A protein surface made of exposed strands and neighbouring loops poses a double problem: a binder must satisfy polar backbone groups that would otherwise bond to water, while fitting around a mixture of greasy and charged side chains. The target here, small ribosomal subunit protein eS6, presents such a surface to a nanobody. All structures and outcomes below are computed, and none has been checked by experiment.

The target sequence is: MATFKLSIGDPKTGKTYKKEVKEAEAKPLVGMNIGQSLKGDALGMPGYEFQLTGGSDHCGFPMRRGILGQRKRITILGGVGFSGAEKGVAMRKTVCGHKVHDRISQINLKVLKEGEKPLAELFPAEAPKQQ

The starting nanobody is: QVQLQESGGGLVQAGDSLRLSCTTSGSSLSLYNMGWFRQAPGEEREFGASITSGGAFEYADSVKGRFTISRDNAKNTVYLQMNSLKAEDTAVYYCAAVRADYDYDHDGYPYWGQGTQVTVSS

In silico complex, binder last:
């Protein structure tokens, strides 16, 4: 059974909303590749469309577009997973493949199409900004 | 082994709509992630749209908002609804399939149809 922490970004406002999905609610996300989109009905957000932009596995290795396999060491000069290297020096870094599987922990989604209810209604604030 | 057959191509005018179909045989469509690709004369084949067995979808920027991919597993058919067609959409359109449980990218589809010609006159 998969459990995912979703980070849902709204490009209009720049705000990010958090949602945890488990078991049956997580199932539609399993098998998606970075760049693919999903209708929000599956996440209880009818009318919305989201694009999978990234994520990370339970060990923190980032998903990288176009990488096949659950985990790979690759030679890179930049991009996702690139850190600690001098510019122009190729490095071998461990990344996660582009496909969501049950060992993924974080999934980043971007809103492509707004649905029936605003995100503020679906994710009401915990408290007013002034406490 | 899955076999794919495209249909619905033809000659239309700019601004028109056209619906392509891709029928699977030899295996159930429900086992496959599906894609539509196109190739204009003298150009490389390019990705158009895809839909997974679970209904996740993707569109190339050039067709986003105008094309809609869908699937009907009961009819073993994937559709590409093409609206607001432009002369630049003229190409041979190919249906492609990959097993849903395989790891893949746009270059990794092993099964292809023969293609259907779409010609958009200006």
């Amino acid at each position: 059974m998969a459990t995912f922490k979703l980070s849902i970004g709204d490009p209009k406002t720049g705000k990010t909303y958090k949602k945890e999905v488990k078991e049956a609610e997580a199932k539609p996300l399993v098998g998606m590749n970075i760049g693919q989109s999903l209708k929000g009905d599956a996440l209880g957000m009818p009318g919305y469309e989201f694009q999978l932009t990234g994520g990370s596995d339970h060990c923190g290795f980032p998903m990288r577009r176009g990488i096949l396999g659950q985990r790979k060491r690759i030679t890179i000069l930049g991009g996702v997973g690139f850190s600690g290297a001098e510019k122009g020096v190729a490095m071998r870094k461990t990344v996660c493949g582009h496909k969501v599987h049950d060992r993924i922990s974080q999934i980043n989604l971007k809103v492509l199409k707004e649905g029936e209810k605003p995100l503020a209604e679906l994710f009401p604030a915990e408290a007013p900004k002034q406490q | 082994q899955v076999q794919l057959q495209e249909s619905g191509g033809g000659l239309v005018q700019a601004g028109d709509s056209l619906r392509l179909s891709c029928t699977t045989s030899g295996s159930s469509l429900s086992l496959y992630n599906m894609g539509w690709f196109r190739q204009a004369p003298g150009e490389e084949r390019e990705f158009g749209a895809s839909i997974t067995s679970g209904g996740a979808f993707e569109y190339a920027d050039s067709v986003k908002g105008r094309f809609t991919i869908s699937r009907d597993n009961a009819k073993n058919t994937v559709y590409l609804q093409m609206n607001s067609l432009k002369a630049e959409d003229t190409a041979v359109y190919y249906c492609a399939a990959v097993r849903a449980d395989y790891d893949y990218d746009h270059d990794g589809y092993p099964y292809w149809g023969q293609g259907t010609q779409v010609t958009v006159s200006s």

Residues are numbered sequentially along each chain, not by an antibody scheme. In the nanobody's CDR2, A56 rests on target M32, F57 pairs its backbone with target S37, and E58 lies against target G35 and Q36. In CDR3, D103 meets target L68 and G69, while Y104 hydrogen-bonds to target Q36 and H98. Each step makes one replacement in the template, the best design so far.

The first step, T52->L in CDR2, scores far below the template. The threonine only grazes target Q36, yet with leucine the nanobody cannot be placed reliably. So slight a contact does not explain the loss; threonine may help to shape the loop.

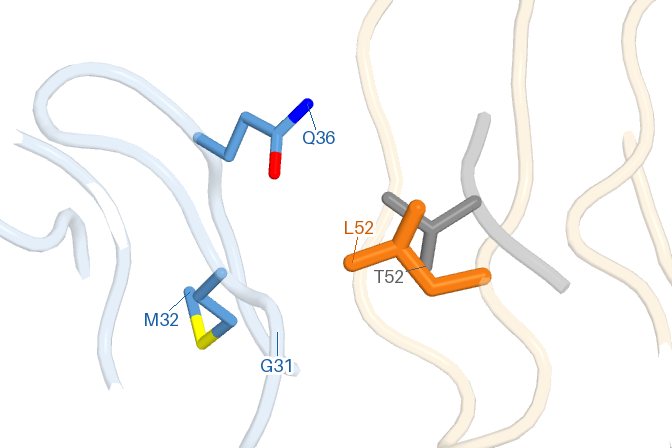
T52->L near target G31, M32 and Q36, with the old side chain gray, the new one orange and target residues blue. Each close-up shows one of several predicted models, with close polar atoms joined by dashes; the discussion ignores those that don't recur across predictions.

With F57->P, predicted affinity is much lower. Phenylalanine lies against target S37, L38 and E49 and forms a backbone hydrogen bond with S37, whereas the variant has no dependable binding mode. Proline removes the aromatic ring and the backbone NH, and either loss could matter beside a strand.

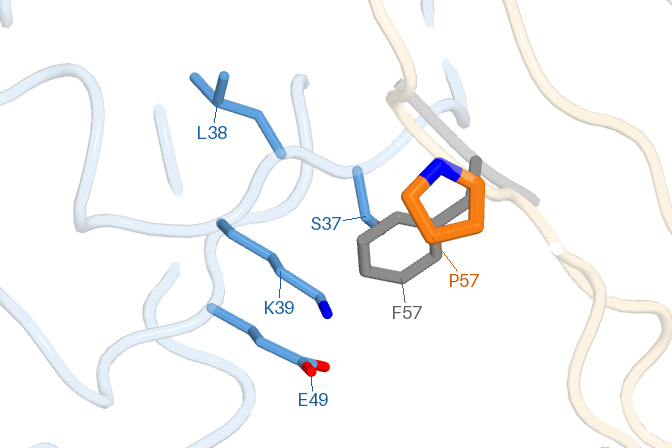
F57->P, overlaid on the earlier pose, with target S37, L38, K39 and E49.

A56->Q also scores far below the template. Alanine sets a single methyl group against target M32, and glutamine yields no trustworthy complex. There may be too little room for the longer side chain.

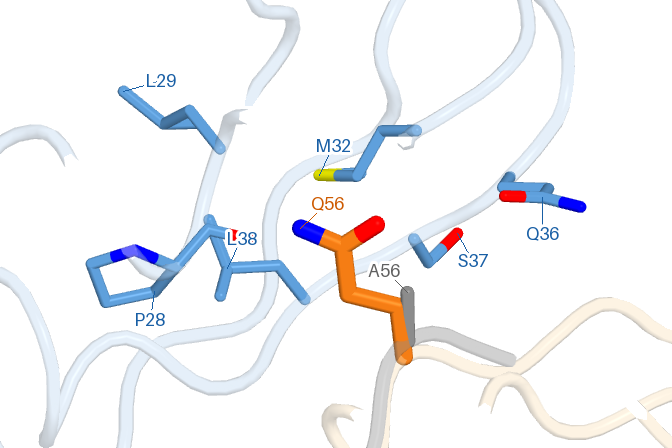
A56->Q, overlaid on the earlier pose, near target M32, Q36, S37 and L38.

A56->G leaves predicted affinity about unchanged. Glycine only brushes target M32 and S37. Elsewhere, binder D101 gains a backbone hydrogen bond to target K99, D103 contacts the same lysine, and Y104 meets target N33, while E58 loses target G35. The methyl group seems dispensable, but removing it brings no advantage, and the template keeps alanine.

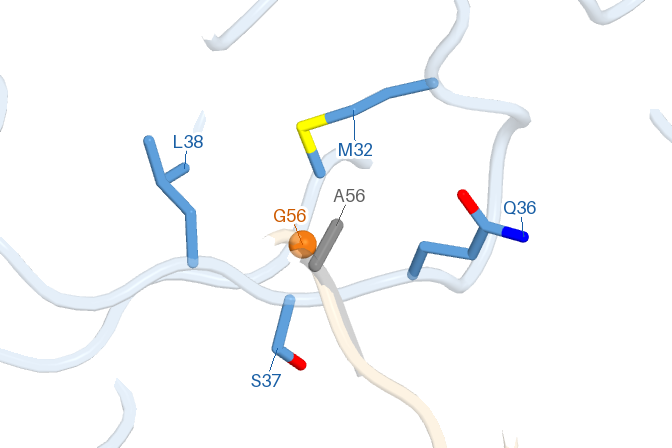
A56->G with target M32, Q36, S37 and L38.

For F57->N, the result is far below the template, and the modelled placement becomes uncertain. Asparagine retains a backbone NH, so that group alone appears insufficient. A small amide probably cannot match the ring's coverage of target S37, L38 and E49.

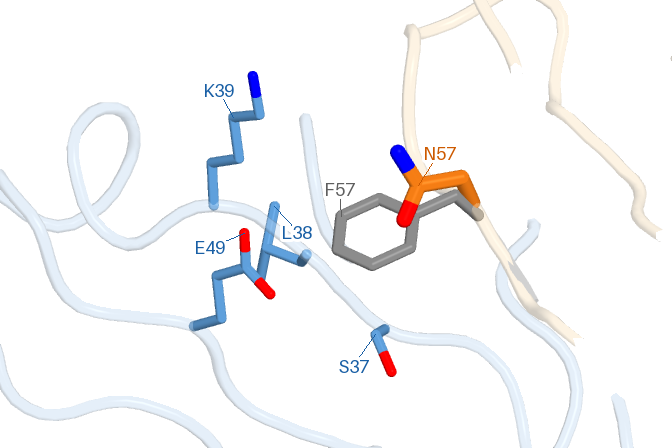
F57->N, overlaid on the earlier pose, beside target S37, L38, K39 and E49.

In CDR3, D103->W makes predicted affinity much lower. The aspartate touches target L68 and hydrogen-bonds to the backbone of G69; tryptophan gives no credible arrangement. A nearby leucine might seem to invite a hydrophobic partner, but this replacement gives up a compact, charged hydrogen-bond acceptor.

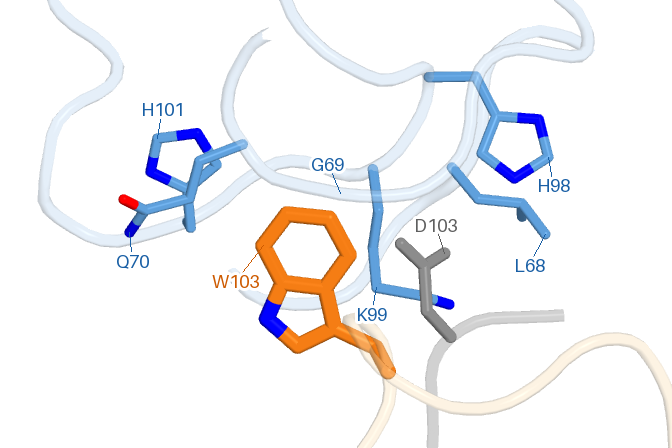
D103->W with target L68, G69, H98 and K99.

A56->D scores well below the template, with no reliable complex to inspect. Aspartate puts both extra bulk and a charge where a methyl group meets target M32, and the nonpolar methionine would offer little compensation for lost water.

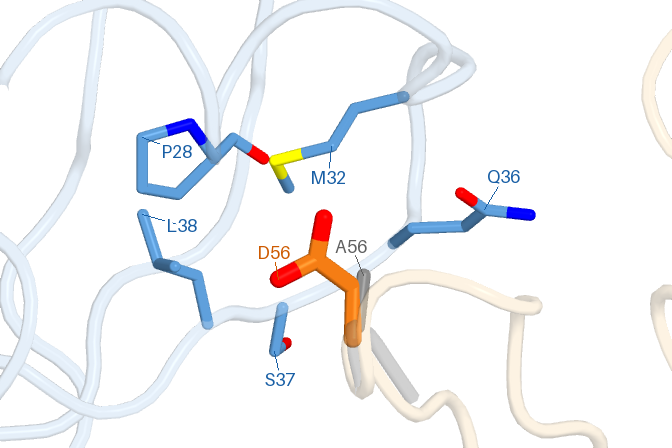
A56->D, overlaid on the earlier pose, near target P28, M32 and L38.

Predicted affinity is far lower for F57->H, whose position on the target is unresolved. Histidine is aromatic, but smaller and more polar than phenylalanine. The patch around target L38 seems to need more than just a flat ring.

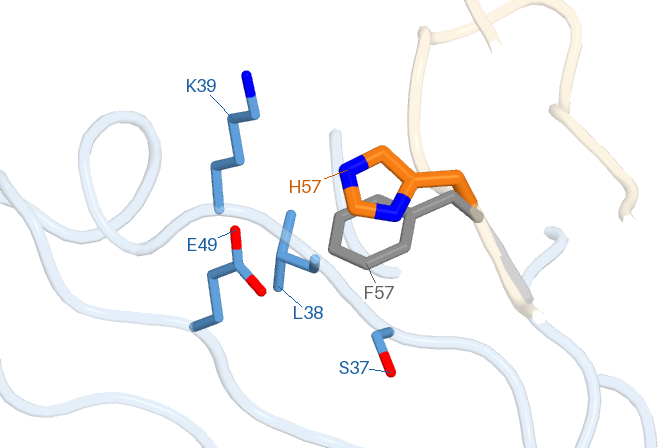
F57->H, overlaid on the earlier pose, with target S37, L38, K39 and E49.

Y102->E, in CDR3, scores above the template. Tyrosine scarcely reaches target K99, whereas the glutamate residue forms a backbone hydrogen bond with it. Binder D101 also gains a backbone bond to K99 and Y104 meets target N33, while E58 loses target G35. These secondary shifts also accompany A56->G, so they hardly explain the gain alone. Negative charge near the lysine may help, although E102 shows no salt bridge. The replacement is carried forward.

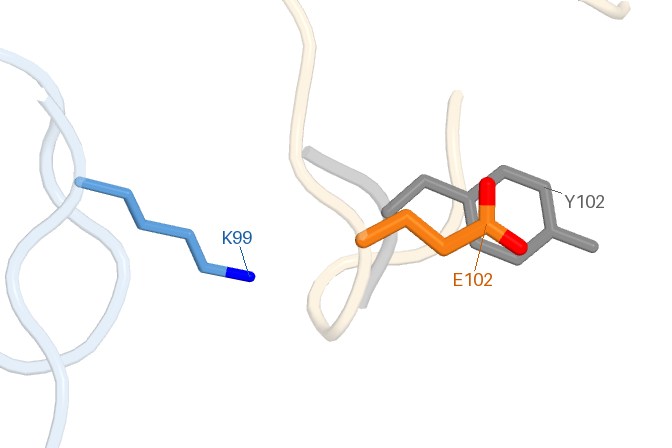
Y102->E beside target K99.

Against this new template, A56->L scores far lower. Leucine should suit target M32 chemically, yet the alanine contact gives way to an uncertain placement. Together with the polar replacements, this points to size as the obstacle.

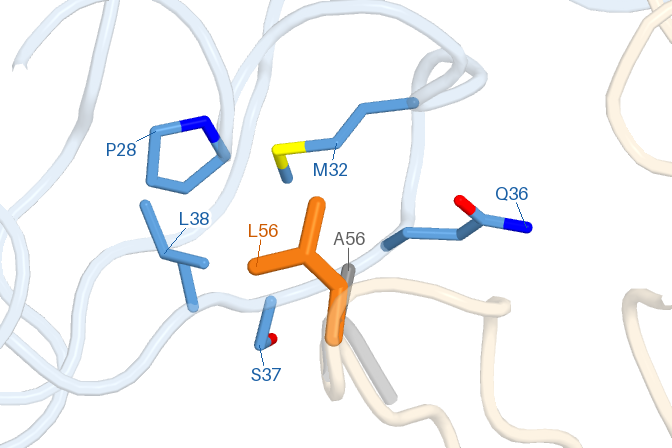
A56->L, overlaid on the earlier pose, near target P28, M32 and L38.

F57->L lowers predicted affinity sharply. In the current template the phenylalanine reaches target K39 as well as S37, L38 and E49, but leucine supports no convincing complex. Hydrophobicity without a broad, flat face is apparently not enough.

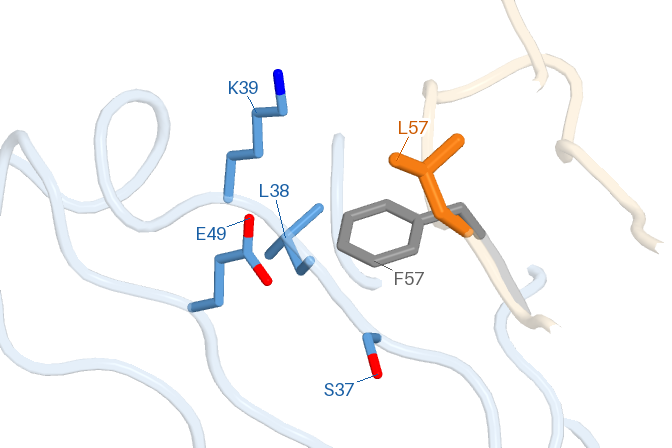
F57->L, overlaid on the earlier pose, beside target S37, L38, K39 and E49.

With F57->W, predicted affinity is higher. Tryptophan keeps the backbone bond to target S37 and lies against the same residues, S37, L38, K39 and E49, while binder E58 regains target G35. The larger ring system plausibly covers this patch more fully. W57 joins E102 in the template.

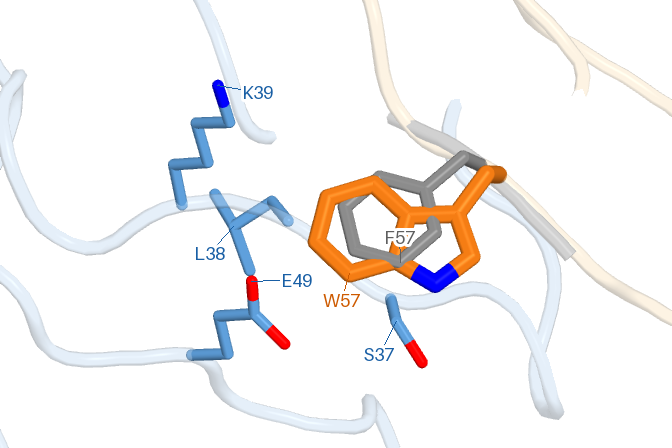
F57->W with target S37, L38, K39 and E49.

A56->I falls far below the template and cannot be docked with confidence. Isoleucine branches right beside the backbone, where alanine offers target M32 only a methyl group. Crowding is again the likely cause, since only glycine has matched alanine.

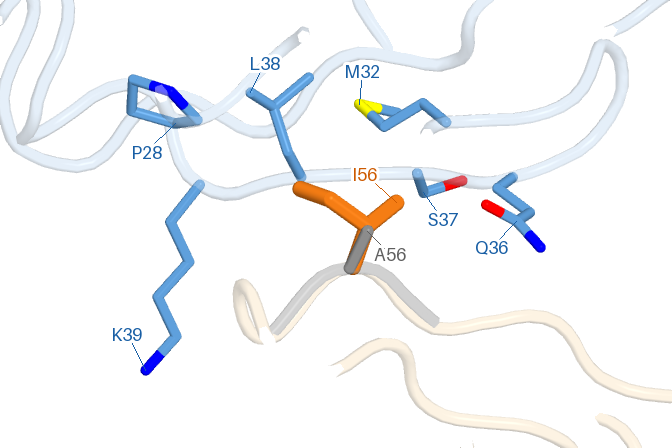
A56->I, overlaid on the earlier pose, near target M32, S37 and L38.

Predicted affinity is much lower after D103->G, and no clear binding mode emerges. Glycine has no side chain to meet target L68 or bond to G69, and it may loosen CDR3. Because it adds no bulk, crowding cannot be the whole story at this position.

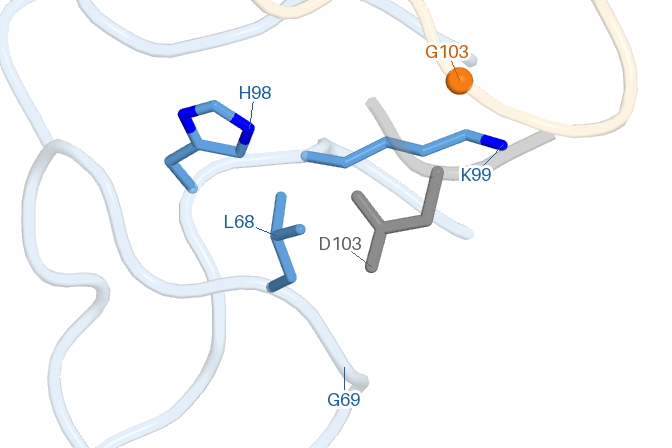
D103->G, overlaid on the earlier pose, with target L68, G69, H98 and K99.

W57->V scores far below the template. Valine commonly suits strands, but here it leaves the complex poorly defined. It is probably too short to span target S37, L38, K39 and E49 as tryptophan does.

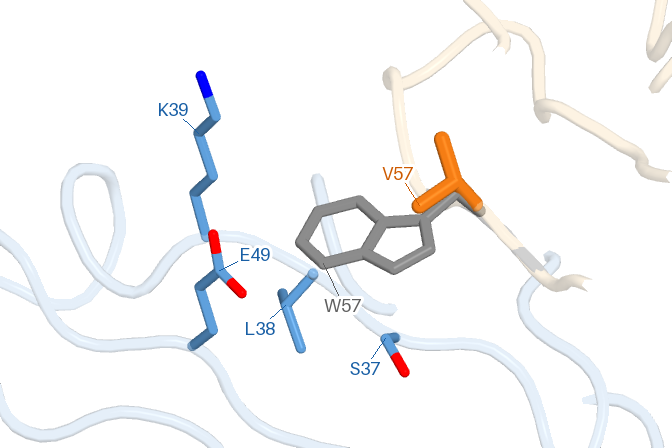
W57->V, overlaid on the earlier pose, beside target S37, L38, K39 and E49.

D105->N, in CDR3, scores above the template. Aspartate rests against target L68, whereas asparagine makes only light contact with G66, L68 and H98. These contacts do not account for the gain. A neutral amide may be easier to accommodate beside leucine, or may ease repulsion within an acidic loop. The template takes on N105.

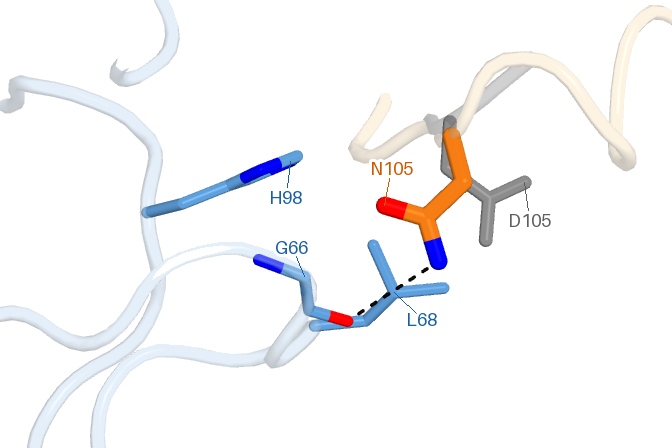
D105->N with target G66, L68 and H98.

For D103->S, predicted affinity is far lower. By now the aspartate forms a salt bridge with target K99 in addition to touching L68 and bonding to G69. Serine gives no dependable complex; its hydroxyl can hydrogen-bond, but it lacks the carboxylate's reach and charge.

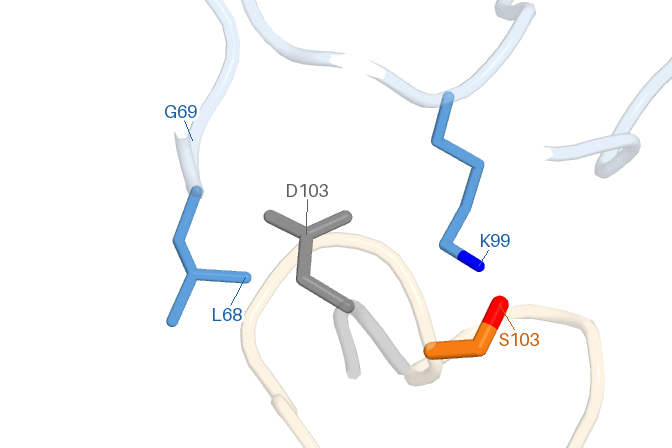
D103->S with target L68, G69 and K99.

The best design combines Y102->E, F57->W and D105->N. It scores far above the starting nanobody, and its predicted interface is of moderate confidence.

Its sequence is: QVQLQESGGGLVQAGDSLRLSCTTSGSSLSLYNMGWFRQAPGEEREFGASITSGGAWEYADSVKGRFTISRDNAKNTVYLQMNSLKAEDTAVYYCAAVRADEDYNHDGYPYWGQGTQVTVSS

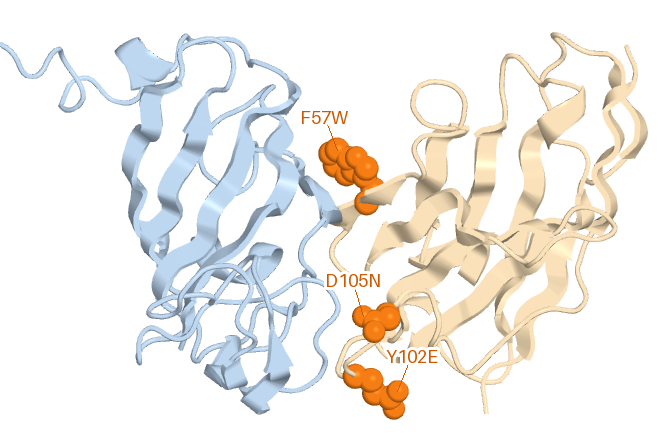
The whole final complex, with the target pale blue, the nanobody pale orange and the changed side chains as orange spheres.

The predictions favor a binder that holds this target at two places. Along the strand, binder position 57 calls for a large aromatic side chain, preferably tryptophan, covering target S37, L38, K39 and E49, with its backbone bonded to S37. Proline and smaller polar or aliphatic residues are disfavored there. Position 56, beside target M32, should stay as small as alanine or glycine, and position 52 does much better with threonine than with leucine.

At the target's loops, the predictions favor aspartate at binder position 103, bonding to G69 and pairing with K99, over tryptophan, glycine or serine. Glutamate is preferred to tyrosine at 102, near the same lysine, but neutral asparagine is preferred to aspartate at 105, near target L68. Binder E58, D101 and Y104 complete the modelled interface, though their side-chain requirements are untested. The main things to avoid are added bulk against target M32, loss of the aromatic face on the strand, and removal of the carboxylate between target G69 and K99.